# Side chains at the interface of a minibinder and a Bacillaceae SCP2 domain

A phenylalanine on one helix of the target, an SCP2 domain-containing protein from Bacillaceae, sat among side chains from two helices and a loop of a 93-residue minibinder. All structures and outcomes here were computed, and no affinity measurement backed them.

Target sequence: MVIENLEMFLLKAKSKSHVMEIMPYYSLRCCLVSQGERSFFSLSKNNLQVEQGATVADVVIEGSADDIMELLNGTKMRDVKGLAFKGSFRHFLLMDSLFTLVNRSERKEVS

Starting binder sequence: GLTDKEIEENVEAAMGLARFHLRVGKDLIKENHPNASDGAKVAALRADRDQIKEDFRQALKQFFSPDDAAALYKLFSRAVNAQFKRVVVLLLQ

Structure prediction before any mutation:
């Protein structure tokens, strides 16, 4: 459930140039935690992907299933009450920007 | 407390992201509201600037003491205001 929505979120994020522009040149290891279930993913300029079998993360975001789903559906990280964040301040800023930019209207070609 | 160098480094990192957010705001205004008045376009971008500043203020509360947060916010707010003025020039071209 969370993993499937995470995959969809990452596909949407990859399609948006503004999102890819802010990604790090290194691989940032991330984890979403809900009810003990851990869903790992990585962020870099090369790719955004789910990491099957990962066990280590630089960033952890924990919340209820509903809170995590709200986040993945485009609510800003700071607006989802009940989320707990573990990571550096600079990683917090990057993650907040990611969740903000994915659902902000992206410029499209207008014929 | 944070050293001057640590303050500068954290503000610079945050400004890297703030510049992207302001650019996105400018691009969306130009695409979605090309015929809006100059005043309306500037007001829309100012709202983006104000949101960037408020988001940063809230993030600071999670990570820093009140004194460190105030020092970081003061420098960031000044930098974002300066960047906003530069982006307004591009917005109105």
């Amino acid at each position: 459930m969370v993993i499937e929505n995470l995959e969809m979120f990452l596909l949407k994020a990859k399609s948006k140039s503004h999102v890819m522009e802010i990604m790090p040149y290194y691989s940032l290891r991330c984890c979403l935690v809900s009810q003990g279930e851990r869903s790992f993913f990585s962020l870099s300029k090369n790719n955004l992907q789910v990491e099957q079998g990962a066990t280590v993360a630089d960033v952890v975001i924990e919340g209820s299933a509903d809170d995590i789903m709200e986040l993945l559906n485009g609510t800003k990280m700071r607006d989802v009450k009940g989320l707990a964040f573990k990571g550096s301040f600079r990683h917090f800023l990057l993650m907040d920007s990611l969740f903000t930019l994915v659902n902000r209207s992206e410029r499209k070609e207008v014929s | 407390g944070l050293t001057d160098k640590e303050i500068e480094e954290n503000v610079e990192a945050a400004m890297g992201l703030a510049r992207f957010h302001l650019r996105v705001g400018k691009d969306l205004i130009k695409e979605n509201h090309p015929n809006a008045s100059d005043g309306a376009k500037v007001a829309a971008l100012r709202a983006d600037r104000d949101q960037i500043k408020e988001d940063f203020r809230q993030a600071l509360k999670q990570f820093f003491s009140p004194d460190d947060a105030a020092a970081l916010y003061k420098l960031f707010s000044r930098a974002v205001n300066a960047q906003f003025k530069r982006v307004v020039v591009l917005l109105l071209q």

That residue, target Phe89, belonged to a hydrophobic stretch with Phe92, Leu93 and Leu94, bordered by charged side chains. Each candidate made one or two swaps in the current lead, the best design up to that point, and was compared with it.

## The loop and helix 2

F64V, in the binder loop after helix 2, was strongly disfavored by the calculation. Binder Phe64 had rested against target Phe89, whereas valine kept no lasting contact with the target. The short, branched side chain probably could not span the distance to the ring.

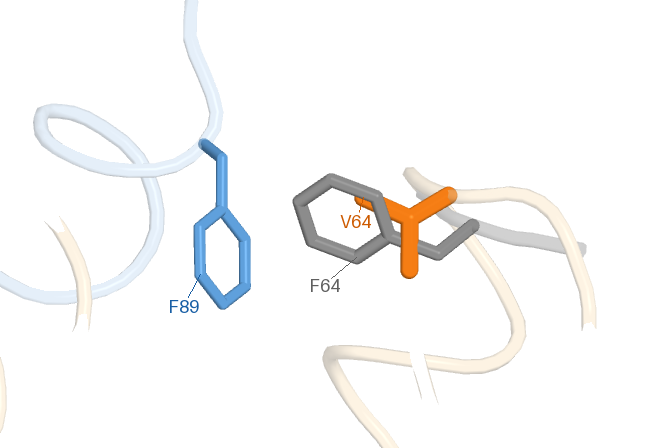
F64V beside target Phe89, with the old side chain in gray, the new one in orange and the target in blue. These views use one predicted model apiece and draw its polar contacts as dashes; a bond that most other predictions lack is treated as absent in the text.

The calculation favored Q51V, in binder helix 2, and this candidate became the current lead. Gln51 had only grazed target Lys76 and Arg78, and valine grazed Lys76 alone. Nearby, binder Asp55 gained a salt bridge to Lys76, so the benefit may have come indirectly, through a neighbor's charge pairing.

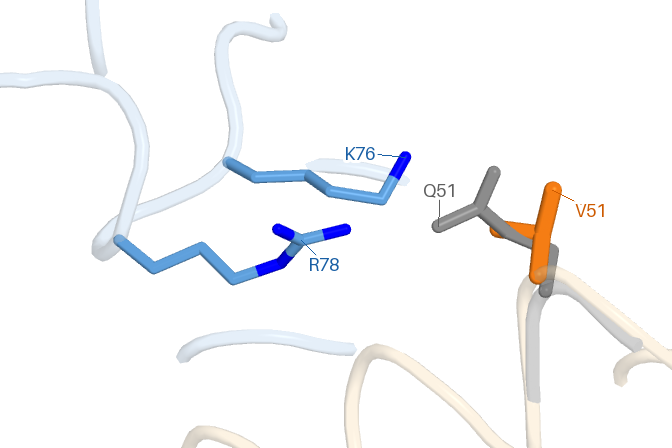
Q51V with target Lys76 and Arg78.

L60F+F63M, toward the end of helix 2, was heavily disfavored. Binder position 60 still met target Phe89, while Met63 kept Phe63's contacts with target Phe85, Phe89 and Phe92 but missed Ser88. Among other shifts, binder Glu9 lost its salt bridge to target Arg90, and binder His21 gained contacts with target Thr100 and Arg104. Crowding at 60 or loss of the ring at 63 could have been responsible.

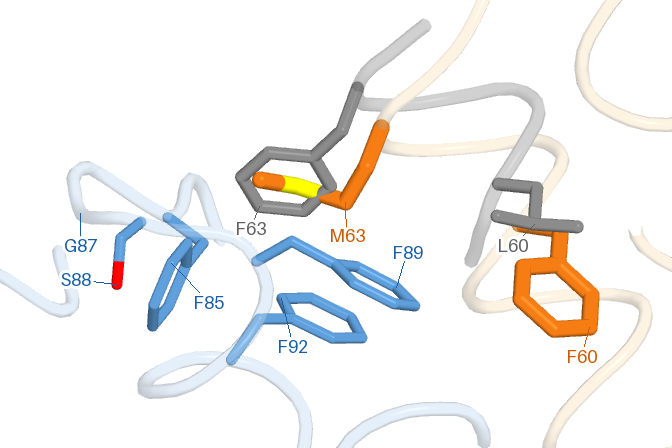
L60F+F63M among target Phe85, Ser88, Phe89 and Phe92.

## The middle of helix 1

L17I was disfavored. Binder Leu17 had nestled among target Ile22, Leu93 and Leu94, but isoleucine merely brushed Leu93, Leu94 and Ser97. Binder Val24 also parted from target Leu101. Leucine and isoleucine are equal in size and similarly hydrophobic, which pointed to shape: branching next to the backbone seemed to fill this patch less well.

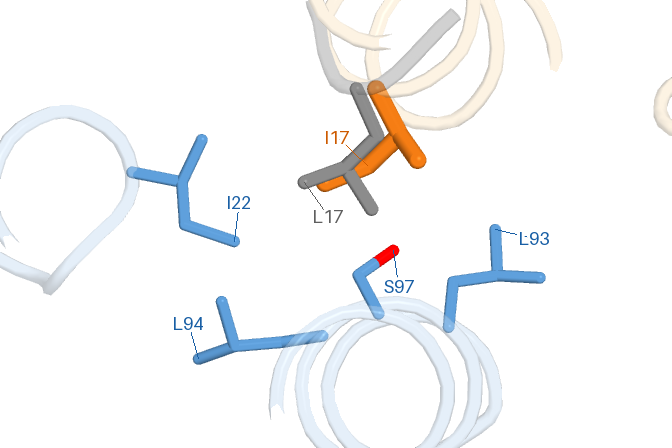
L17I with target Ile22, Leu93, Leu94 and Ser97.

One turn along the helix, H21R was strongly disfavored. Binder His21 had hydrogen-bonded to target Ser97 and lain against both Ser97 and Leu101. Arginine gave up these contacts and brought its positive charge close to target Lys76, while binder Val24 again lost Leu101. Lost packing and charge repulsion were both plausible costs.

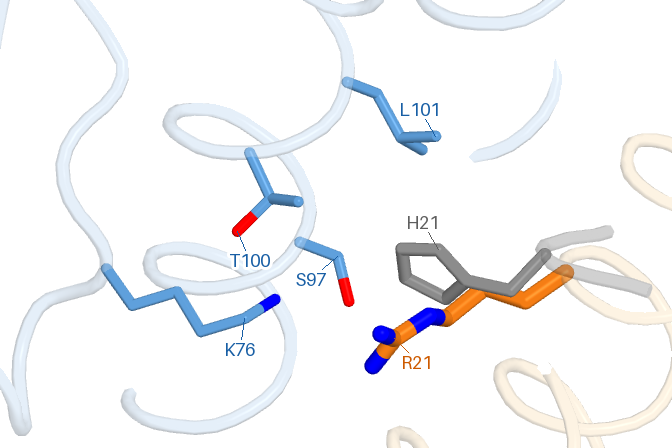
H21R with target Lys76, Ser97, Thr100 and Leu101.

The calculation disfavored L17E by a wide margin. Glutamate formed a hydrogen bond to target Ser97 but surrendered the leucine's packing with target Ile22, Leu93 and Leu94, and contacts shifted elsewhere too. That bond was probably poor compensation for placing a carboxylate against a nonpolar surface.

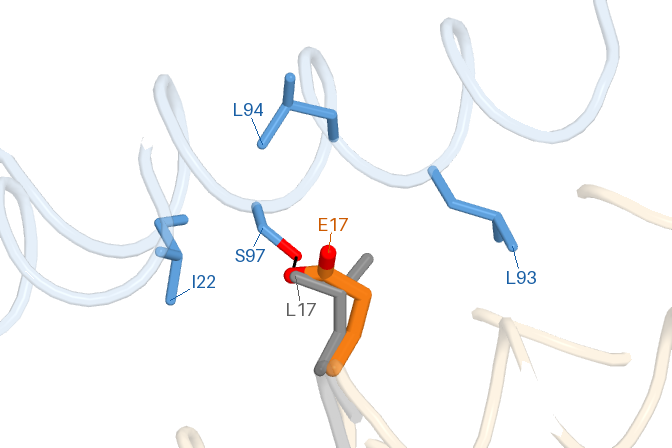
L17E facing target Ile22, Leu93, Leu94 and Ser97.

## Around target Phe89

L60A, in helix 2, was favored and joined Q51V in the current lead. Alanine touched target Phe89 just as leucine had, so the contacts did not explain the gain. One possibility was that a small side chain let the neighboring aromatic rings settle more easily.

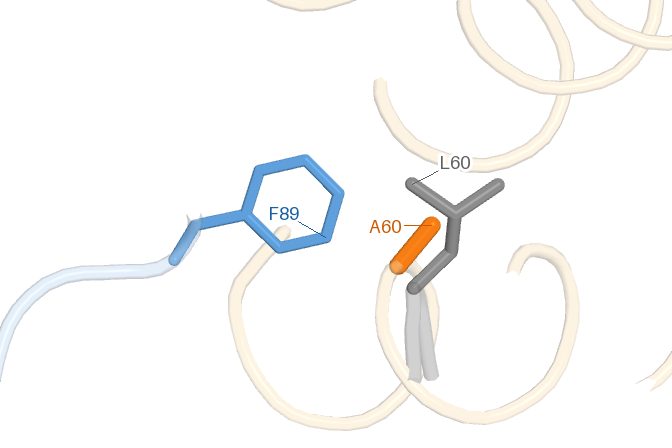
L60A next to target Phe89.

E9Y+F63M, spanning helices 1 and 2, came out disfavored. Binder Tyr9 replaced the glutamate's salt bridge to target Arg90 with a hydrogen bond and packing, and binder Met63 again missed target Ser88. The hydrogen bond from binder Asn10 to Arg90 also disappeared, along with some helix 1 packing. Neither swap could be blamed separately.

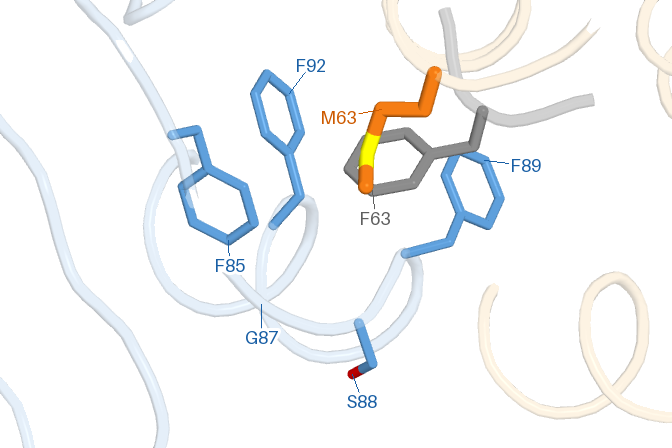
F63M with target Phe85, Ser88, Phe89 and Phe92.

F63I+F64L was strongly disfavored by the calculation. Binder Ile63 retained target Phe85, Phe89 and Phe92 but lost Ser88. Binder Leu64 still reached Phe89, and binder Leu72 newly joined it, while binder Val24 lost target His18 and Leu101. With so much local contact preserved, the result suggested that aliphatic side chains were poor substitutes for flat rings at one or both positions.

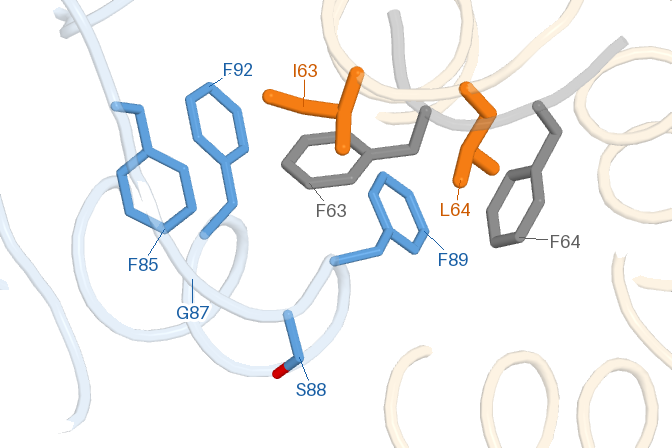
F63I+F64L against target Phe85, Ser88, Phe89 and Phe92.

## The target's C-terminal stretch and aromatic patch

The calculation was indifferent to D48E, in helix 2, and the current lead stood. Aspartate and glutamate each formed a salt bridge with target Arg104, although binder Val24 and His33 lost their respective contacts with target Leu101 and Val110. The flexible arginine apparently accommodated either length of acid.

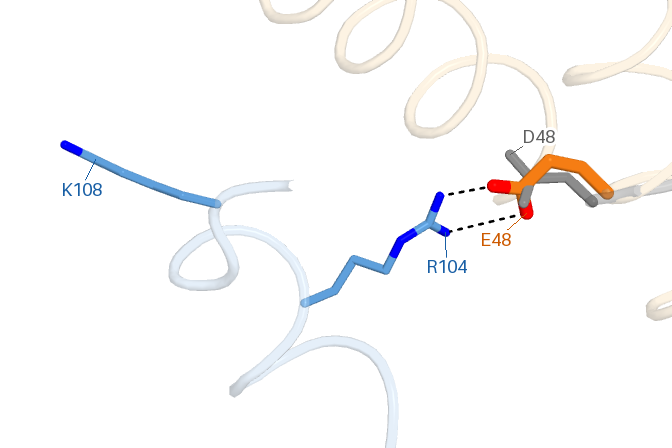
D48E with target Arg104 and Lys108.

L28M, late in helix 1, was neither favored nor disfavored and was not kept. Binder Leu28 had lain along target Arg104 and Ser105, and methionine extended that contact to Glu106. This polar loop seemed to make little distinction between the two nonpolar side chains.

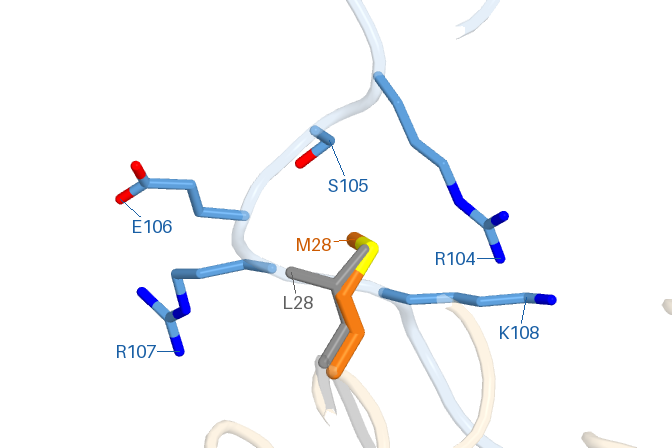
L28M alongside the target stretch from Arg104 to Lys108.

I29V+F63I was heavily disfavored. In helix 1, shortening binder Ile29 removed its contact with target Val110. Binder Ile63 held target Phe89 and Phe92 but lost Phe85 and Ser88, and binder Asn10, His21 and Val24 shed contacts as well. Thinner coverage of the aromatic patch was a likely contributor, though the pairing left its share uncertain.

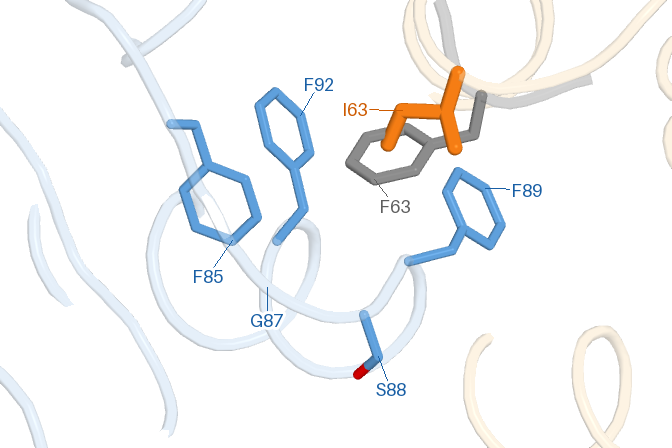
F63I near target Phe85, Ser88, Phe89 and Phe92.

Made alone, F63A was strongly disfavored. Alanine reached only target Phe89, giving up Phe85, Ser88 and Phe92. This candidate isolated binder position 63 and supported the inference that its broad ring was valuable for spanning the patch.

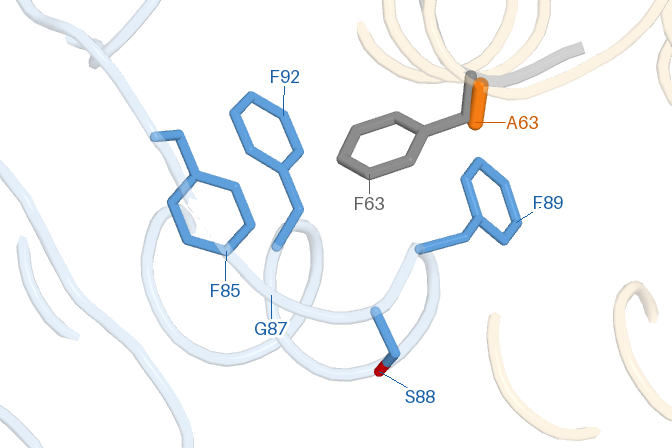
F63A with target Phe85, Ser88, Phe89 and Phe92.

## The contact face of helix 1

The calculation favored A13F+F20V, and both swaps entered the current lead. Binder Phe13 leaned on target Arg90, as alanine had. Binder Val20 preserved Phe20's contacts with target His18, Glu21 and Ile22 but no longer reached Leu101. A ring can cover more of an arginine than a methyl group can, and valine may have fitted more easily at 20, but neither swap was tested alone.

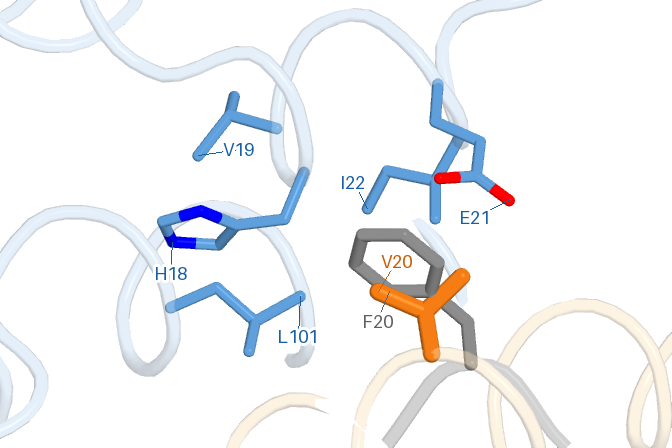
F20V with target His18, Glu21, Ile22 and Leu101.

H21K made no appreciable difference, so histidine stayed. Lysine reproduced both the hydrogen bond to target Ser97 and the packing against Ser97 and Leu101, while binder Phe13 gained contact with target Leu93. Positive charge alone therefore seemed unlikely to explain the arginine result, although that swap had been made in an earlier lead. Keeping the Ser97 and Leu101 contacts better accounted for all three residues.

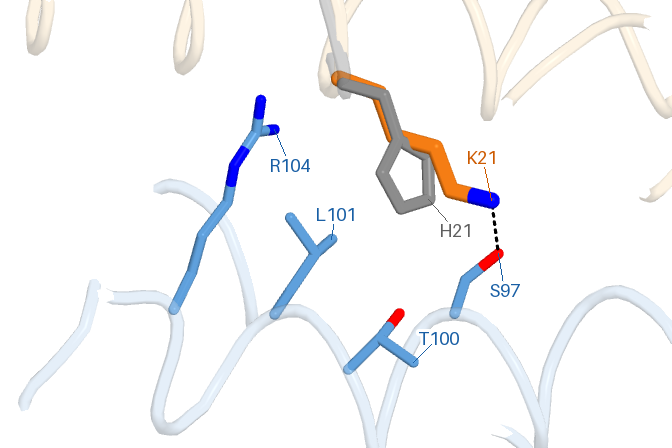
H21K with target Ser97, Thr100, Leu101 and Arg104.

## Helix 3 and the interface rim

Q83E, in binder helix 3, was neutral in the calculation and was not carried forward. Neither glutamine nor glutamate engaged the target consistently, so the added charge presumably had no partner there to attract or repel.

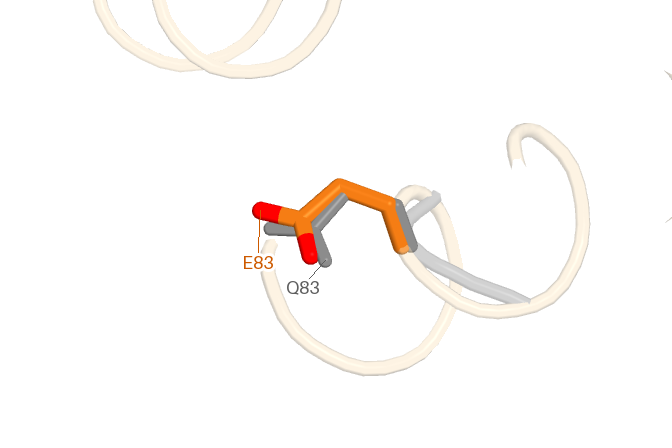
Q83E on the binder, with no target residue near enough to be drawn.

V51E came out about level with the current lead, which retained valine. Where binder Val51 had skimmed target Lys76, glutamate pressed against it and formed a salt bridge. The cost of taking water away from the two charges may have offset their attraction, and binder Asp55 already paired with that lysine.

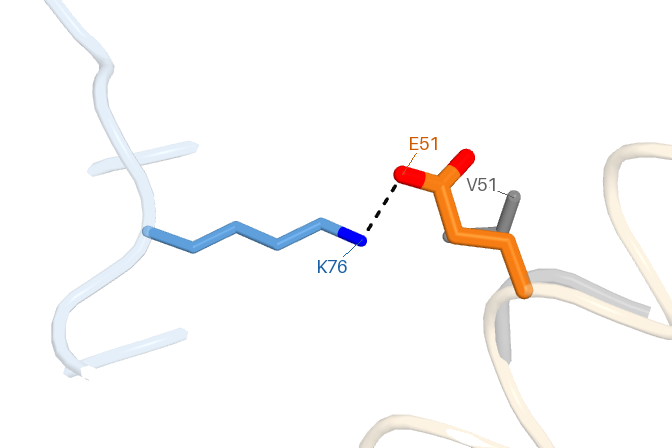
V51E beside target Lys76.

The calculation had no preference over A40S, early in helix 2, and alanine remained. Binder Ala40 had made no persistent target contact, and serine only just reached target Val110 and Ser111. Such glancing contact with a chain end probably offered little.

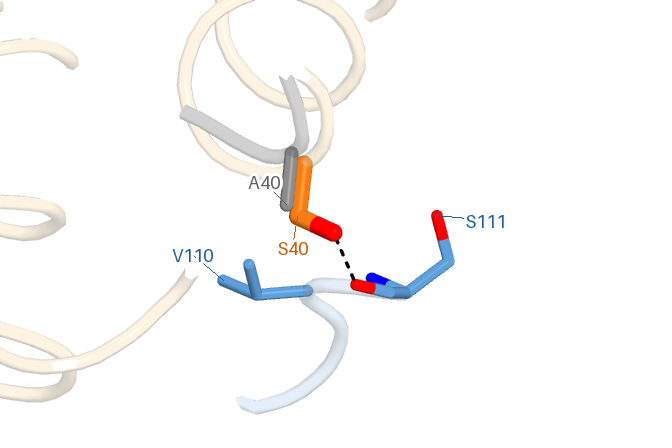
A40S near target Val110 and Ser111.

F13Y, in helix 1, was neither favored nor disfavored, leaving the current lead unchanged. Both rings lay against target Arg90, and the tyrosine hydroxyl appeared to add nothing useful.

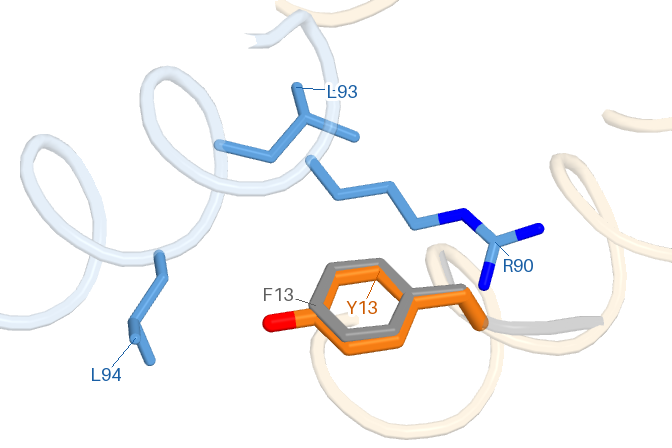
F13Y with target Arg90, Leu93 and Leu94.

## The whole interface

The best design of the series carried A13F+F20V+Q51V+L60A. The calculation strongly favored it over the start and modelled its interface with confidence.

Final binder sequence: GLTDKEIEENVEFAMGLARVHLRVGKDLIKENHPNASDGAKVAALRADRDVIKEDFRQAAKQFFSPDDAAALYKLFSRAVNAQFKRVVVLLLQ

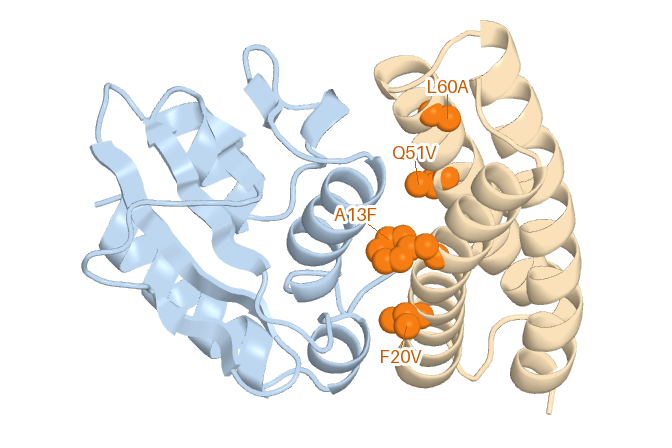
The final complex, with the target in pale blue, the binder in pale orange and the side chains that differ from the start as orange spheres.

The predictions favored a binder that met target Phe89 and its aromatic neighbors with phenylalanines at 63 and 64, with a small alanine at 60 beside them. Along binder helix 1, they favored leucine at 17 against target Ile22, Leu93 and Leu94, and a residue at 21, histidine or lysine, that could hydrogen-bond to target Ser97 while touching Leu101. An aromatic ring at binder position 13 and valine at 20 were favored as a pair, and valine or glutamate served at 51.

Around this core, the modelled binder paired Asp48 with target Arg104, Asp55 with target Lys76 and Arg78, and Arg23 with target Glu21. Of these binder positions only 48 was varied, and either acid suited it. Extra contacts from positions 28, 40 and 51 brought no further predicted gain. The predictions argued against replacing the binder's rings at 63 and 64 with aliphatic side chains, putting isoleucine or glutamate at 17, or placing arginine at 21.